The target is ThiS from Saprospira grandis, a small sulfur carrier protein of thiamine biosynthesis.

Target sequence: MLQDSHTYAIKEPPKLLSSMPNAIQIFLNGQAMSCPQNYSLFQLLQQLKKENEGGLALALNQEVIPKALWANTFLKNQDQVLLITATQGG

Starting sequence of the 76-residue helical minibinder: QEFFFFSNAYLFEAKRFVSHMVAKFRNKEKMSIKEYKQAFKVVQKVFKKNPEFYEELSERMQKDLKKIEKYLKENQ

The site centres on a hydrophobic patch of target strands bearing Ala57, Leu58, Ala59, Leu82 and Ile84. Beside it, a loop presents polar Gln62 and Glu63 and nonpolar Val64 and Pro66. All structures here are computer models, and all binding effects are predicted from them rather than measured. Each trial modifies the current lead, initially the starting design.

## Trial 1: Positions 6, 17, 39 and 49

The binder substitutions are Phe6 to Tyr, Phe17 to Met, Ala39 to Thr and Lys49 to Ile. Phe6 rests on target Leu69, Phe17 covers the hydrophobic patch, Ala39 grazes its edge, and Lys49 forms a salt bridge with target Glu63.

The calculation strongly disfavors the combination. The variant has no reliable binding geometry, so its contacts are unknown. Losing the central ring or the salt bridge could be responsible, and the starting design is retained.

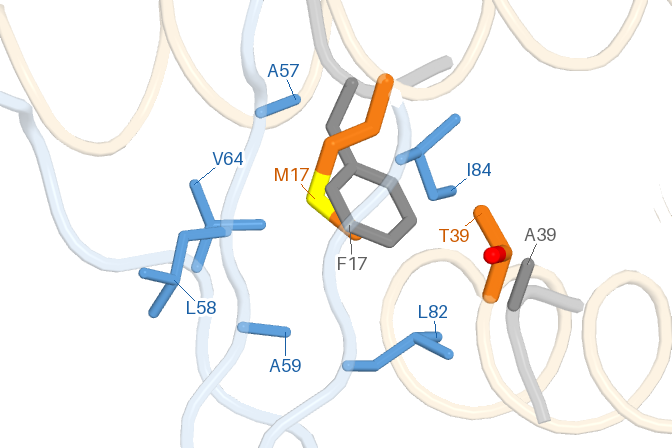
Phe17 to Met and Ala39 to Thr, overlaid on the earlier pose, with old side chains gray, new ones orange and target residues, including Ala57, Val64 and Ile84, blue. Each close-up shows one of several predicted models, with close polar atoms joined by dashes; the discussion ignores those that don't recur across predictions.

## Trial 2: Position 42

In binder helix 3, Val42 to Thr alters a side chain that touches target Ala59 and Gln62.

The modelled interaction gets stronger, and this variant becomes the current lead. Thr42 lies against target Gln62 and Glu63, while binder Glu29 gains a hydrogen bond to target Thr87. Threonine keeps valine's branched shape but exchanges a methyl for a hydroxyl, which probably suits this polar loop.

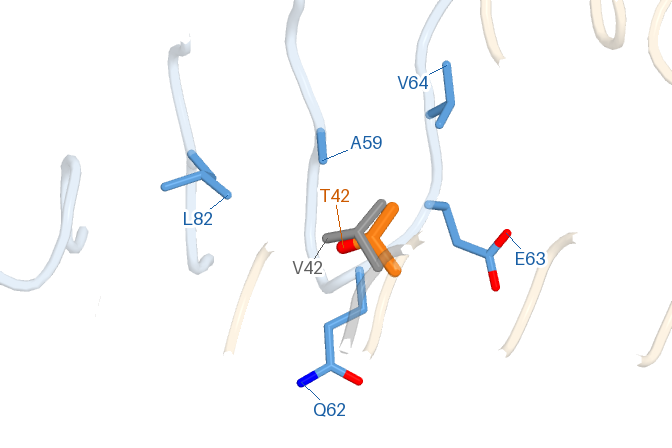
Val42 to Thr beside target Ala59, Gln62 and Glu63.

## Trial 3: Position 31

Met31 to Ala shortens a binder loop residue that leans on target Ile84.

Predicted affinity is much lower, so methionine stays. The variant cannot be placed confidently on the target. The long side chain may be needed to cover Ile84, to support the binder's own loop, or both.

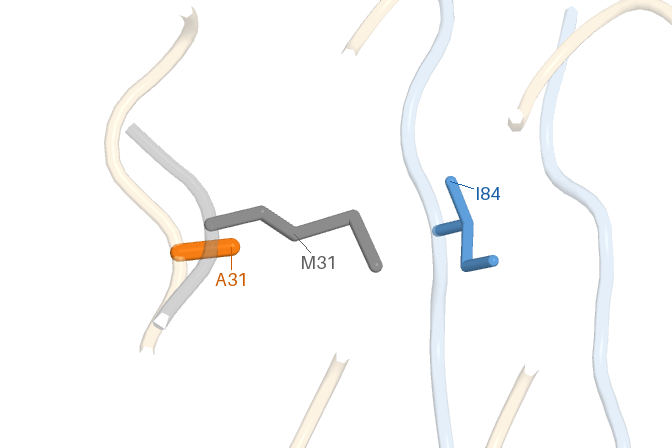
Met31 to Ala, superimposed on the earlier pose near target Ile84.

## Trial 4: Positions 13, 17, 24 and 62

This trial combines binder Glu13 to Met, Phe17 to Leu, Lys24 to Gln and Gln62 to Leu. The first three, in helix 2, meet the target's Pro66, hydrophobic patch and Thr85, respectively. The binder's Gln62, in helix 5, makes no lasting contact.

The set is predicted to be neutral and is not kept. Leu17 reaches only target Ala57 and Ile84, and Gln24 lacks lysine's hydrogen bonds, but Met13 spreads over target Ala57, Val64, Pro66 and Lys67. These gains and losses may cancel.

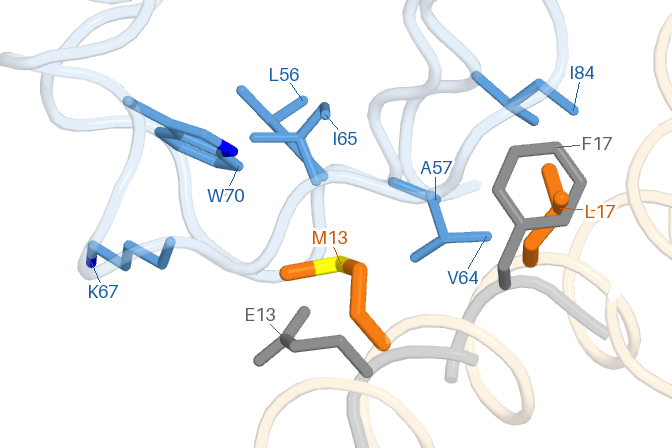
Glu13 to Met and Phe17 to Leu near target Ala57, Val64, Lys67 and Ile84.

## Trial 5: Positions 5, 9, 17 and 29

The binder receives Phe5 to Trp, Ala9 to Gly, Phe17 to Tyr and Glu29 to Met. Phe5 has no regular partner, Ala9 brushes target Pro66, Phe17 occupies the patch, and loop residue Glu29 hydrogen bonds to target Thr87 and Gln88.

Together they are expected to reduce affinity greatly, and all are dropped. Trp5 reaches target Ala68 and Tyr17 preserves the ring's contacts, but Gly9 and Met29 do not engage. Plausible causes include the lost hydrogen bonds, a buried tyrosine hydroxyl and a helix loosened by glycine.

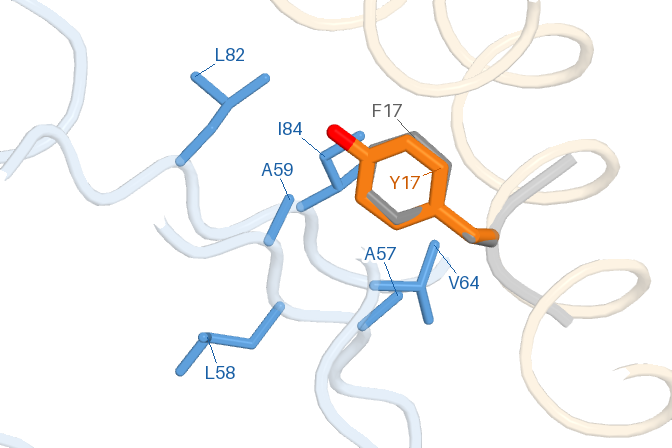
Phe17 to Tyr against target Ala57, Leu58, Ala59, Val64 and Ile84.

## Trial 6: Positions 39 and 42

Ala39 to Val and Thr42 to Ser both fall in binder helix 3. Ala39 just reaches target Leu82 and Ile84, while Thr42 adjoins target Gln62 and Glu63.

The pair is predicted to be highly deleterious and is discarded. Val39 presses on target Ile84, and Ser42 keeps only target Gln62. Crowding at position 39 would also fit trial 1, although removing threonine's methyl group may contribute.

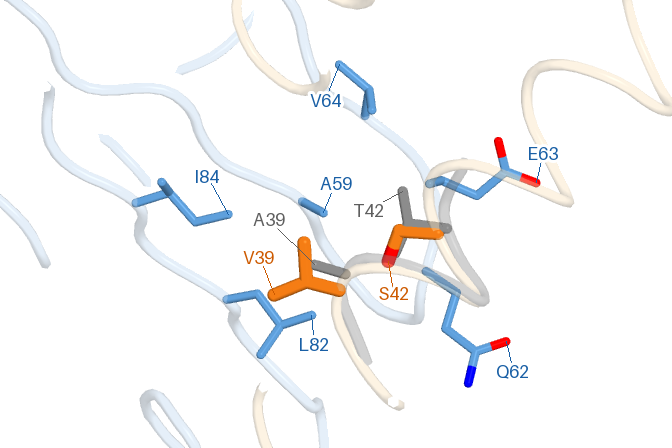
Thr42 to Ser and Ala39 to Val with target Gln62, Glu63, Leu82 and Ile84.

## Trial 7: Positions 5, 9, 13 and 16

Here the binder carries Phe5 to Tyr, Ala9 to Trp, Glu13 to Leu and Arg16 to Thr. Phe5 lacks consistent target contact, Ala9 skims target Pro66, Glu13 rests against it, and Arg16 hydrogen bonds to the backbone of target Leu56.

The modelled interaction gets far weaker, leaving the current lead in place. No dependable complex emerges to explain why. One possibility is that tryptophan is too bulky for the space alanine occupies.

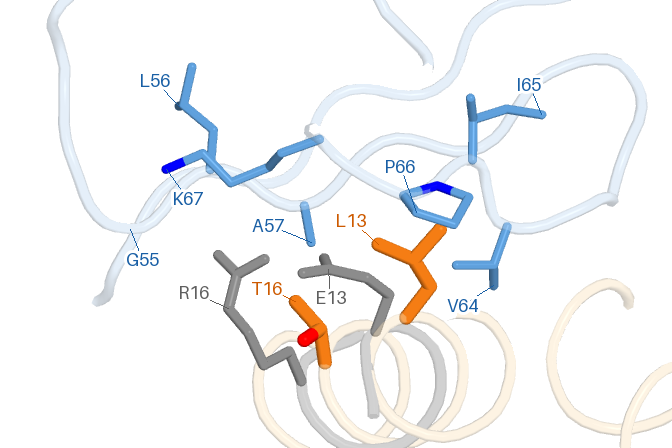
Glu13 to Leu and Arg16 to Thr, overlaid on the earlier pose by target Leu56, Val64 and Pro66.

## Trial 8: Positions 5, 10, 17 and 21

The binder changes are Phe5 to Asp, Tyr10 to Phe, Phe17 to Met and Met21 to Ile. Phe5 has no settled partner, Tyr10 contacts target Val64, Phe17 spans the patch, and Met21 grazes target Ile84.

This variant is heavily disfavored by the calculation and is set aside. Its position on the target is uncertain. It shares Met17 with trial 1, suggesting that a flexible chain replaces the ring poorly, though neither trial isolates that substitution.

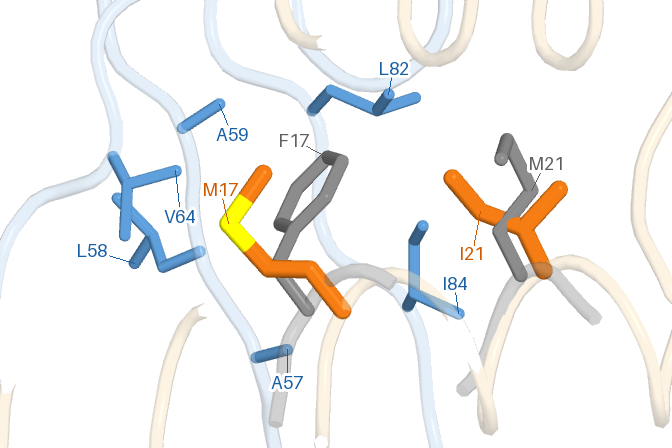
Phe17 to Met and Met21 to Ile, placed on the earlier pose with target Ala57, Val64, Leu82 and Ile84.

## Trial 9: Positions 13, 24, 38 and 55

Glu13 to Asp, Lys24 to Gln, Gln38 to Met and Glu55 to Asn enter the binder together. Glu13 touches target Pro66, Lys24 contacts target Ile84 and Thr85, and Gln38 lies on target Leu82. Glu55, in helix 4, has no persistent contact.

Predicted affinity is higher, and all four join the current lead. Asp13, Gln24 and Met38 keep those partners, Asn55 remains unengaged, and binder Phe17 regains contact with target Leu82. Nonpolar methionine plausibly suits that leucine better than glutamine does, but the individual contributions cannot be separated.

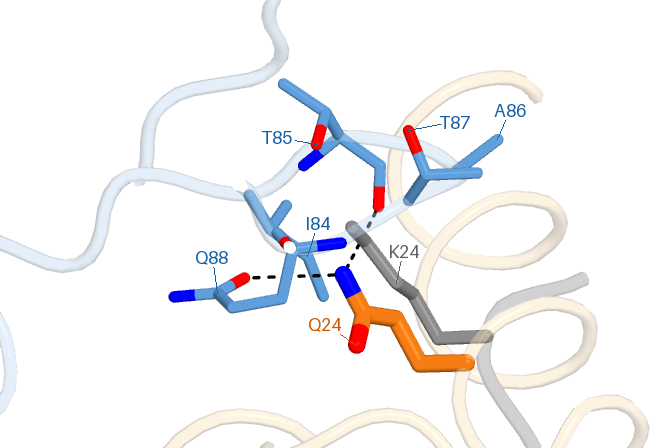
Lys24 to Gln alongside target Ile84, Thr85 and Thr87.

## Trial 10: Positions 24 and 29

Binder Gln24 to Thr is paired with Glu29 to Lys. Gln24 touches target Ile84 and hydrogen bonds to the Thr85 backbone, while Glu29 sits against target Thr87.

The changes are expected to reduce affinity, so neither is adopted. Thr24 loses the hydrogen bond, and Lys29 shifts to target Gln88 and Gly89. Threonine is probably too short to reach the backbone, although the charge reversal may also matter.

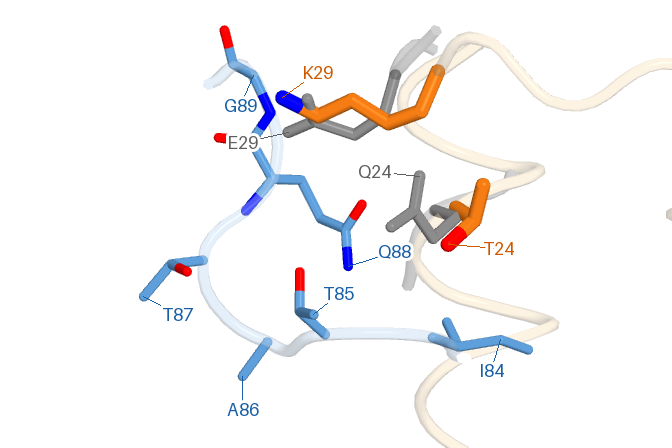
Gln24 to Thr and Glu29 to Lys along target Ile84 through Gly89.

## Trial 11: Positions 9 and 20

Binder helix 2 takes Ala9 to Pro and His20 to Leu. Ala9 now has no stable contact, whereas His20 hydrogen bonds to the backbone of target Gly55 and touches target Ile84, Thr85 and Ala86.

The pair is predicted to be beneficial and passes into the current lead. Leu20 gives up the hydrogen bond but nestles among target Gly55, Leu56, Ala57, Ile84 and Ala86, while Pro9 brushes target Pro66. Better hydrophobic packing is a likely explanation, though proline could also help by stiffening the start of the helix.

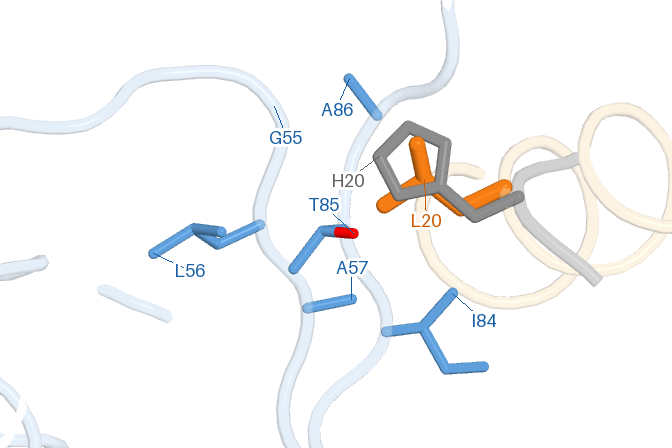
His20 to Leu among target Gly55, Leu56, Ala57, Ile84 and Ala86.

## Trial 12: Position 46

Val46 to Ala trims a residue of binder helix 3 that only skims target Val64.

Predicted affinity is essentially unchanged, and valine is retained. Ala46 loses touch with the target, while binder Thr42 picks up target Glu63. The marginal valine contact appears to contribute little.

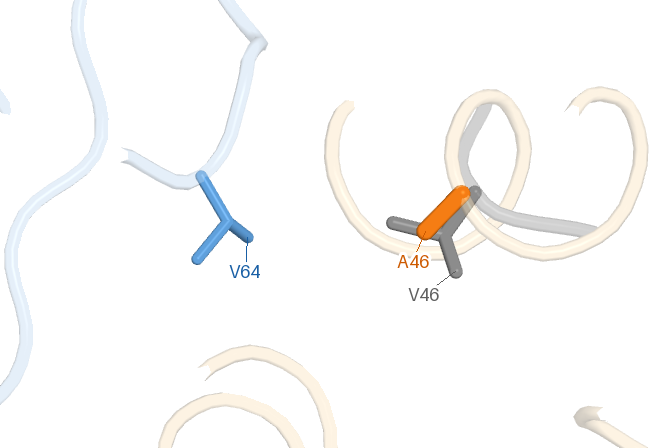
Val46 to Ala opposite target Val64.

## Trial 13: Positions 21 and 32

The binder substitutions are Met21 to Leu and Ser32 to Thr. Met21 makes glancing contact with target Ile84, and loop residue Ser32 has no regular partner.

The calculation is indifferent to the pair, and the current lead stands. Both new residues behave like their predecessors, although binder Met38 loses contact with target Asn29. These peripheral positions seem to tolerate conservative changes.

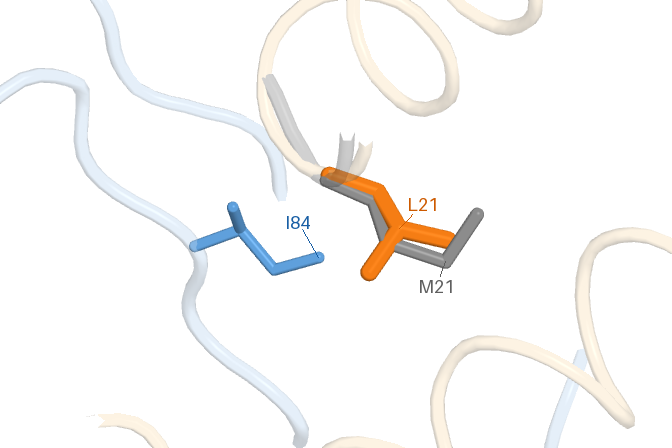
Met21 to Leu next to target Ile84.

## Trial 14: Position 16

Arg16 to Val removes a charge from binder helix 2. In the current lead, the arginine only grazes target Gly55 and Leu56.

The substitution is predicted to be neutral and is not carried forward. Val16 lightly touches target Leu56 and Ala57. Because arginine's hydrogen bond to the target backbone disappears in trial 9, there is probably little left to lose.

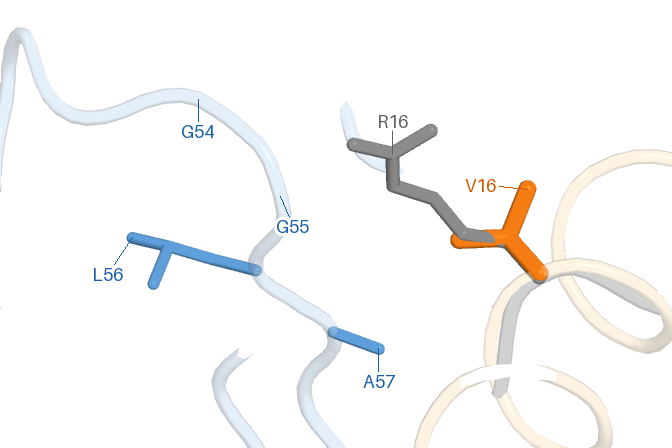
Arg16 to Val near target Gly55, Leu56 and Ala57.

## Trial 15: Position 13

Asp13 to Met replaces a binder residue that rests on target Pro66 and now also hydrogen bonds to the backbone of target Lys67.

The modelled interaction gets weaker, so aspartate stays. Met13 contacts target Val64 and Pro66 without that bond, and binder Phe17 loses target Leu58. The hydrogen bond appears to outweigh the added nonpolar contact. This fits trial 4, where methionine replaces a glutamate that has no such bond.

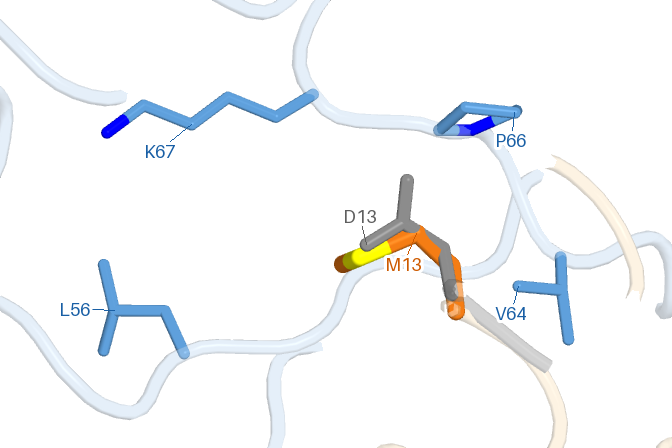
Asp13 to Met beside target Val64, Pro66 and Lys67.

## Trial 16: Positions 13 and 41

Binder Asp13 to Met is now combined with Lys41 to Gln. Asp13 engages target Pro66 and Lys67, and Lys41, in helix 3, lies against target Gln62.

Predicted affinity is lower, and neither substitution is kept. Met13 covers target Ala57, Val64, Pro66 and Lys67, while Gln41 scarcely reaches target Gln62. Even this broader packing apparently fails to repay the lost hydrogen bond, though Gln41 may share the cost.

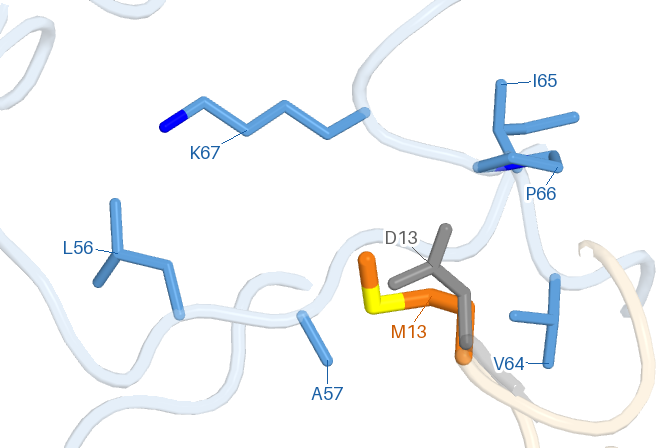
Asp13 to Met with target Ala57, Val64, Pro66 and Lys67.

## The resulting design

The best design is the one from trial 11, with far higher predicted affinity than the start and a confidently modelled interface. It carries Ala9 to Pro, Glu13 to Asp, His20 to Leu, Lys24 to Gln, Gln38 to Met, Val42 to Thr and Glu55 to Asn.

Final sequence: QEFFFFSNPYLFDAKRFVSLMVAQFRNKEKMSIKEYKMAFKTVQKVFKKNPEFYNELSERMQKDLKKIEKYLKENQ

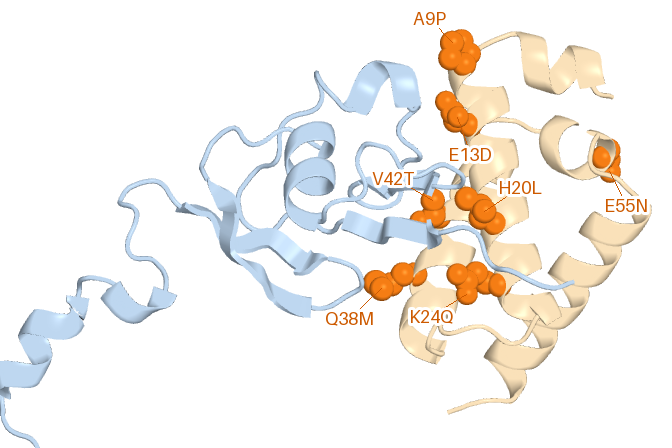
The final complex, with the target pale blue, the binder pale orange and side chains that differ from the start as orange spheres.

The predictions favor a hydrophobic centre on the binder: Phe17 over the strand patch, Leu20 between target Ala57 and Ile84, and Met38 on target Leu82, with Tyr10 and Ala14 covering target Val64. Around it they favor polar side chains of suitable reach, with binder Asp13 bonding to the target's Lys67 backbone, Gln24 bonding to its Thr85 backbone, and Thr42 beside its Gln62. Single substitutions support Asp13, Thr42 and the long side chain of Met31, whereas the other preferences rest on combined changes or modelled contacts.

The calculations argue against cutting binder Met31 to alanine or exchanging Asp13 for methionine. Less certainly, they disfavor methionine or tyrosine at binder position 17, a short residue at 24, replacement of Glu29 and branched side chains at 39. Binder positions 16, 21, 32 and 46 accept the changes tried with little predicted effect.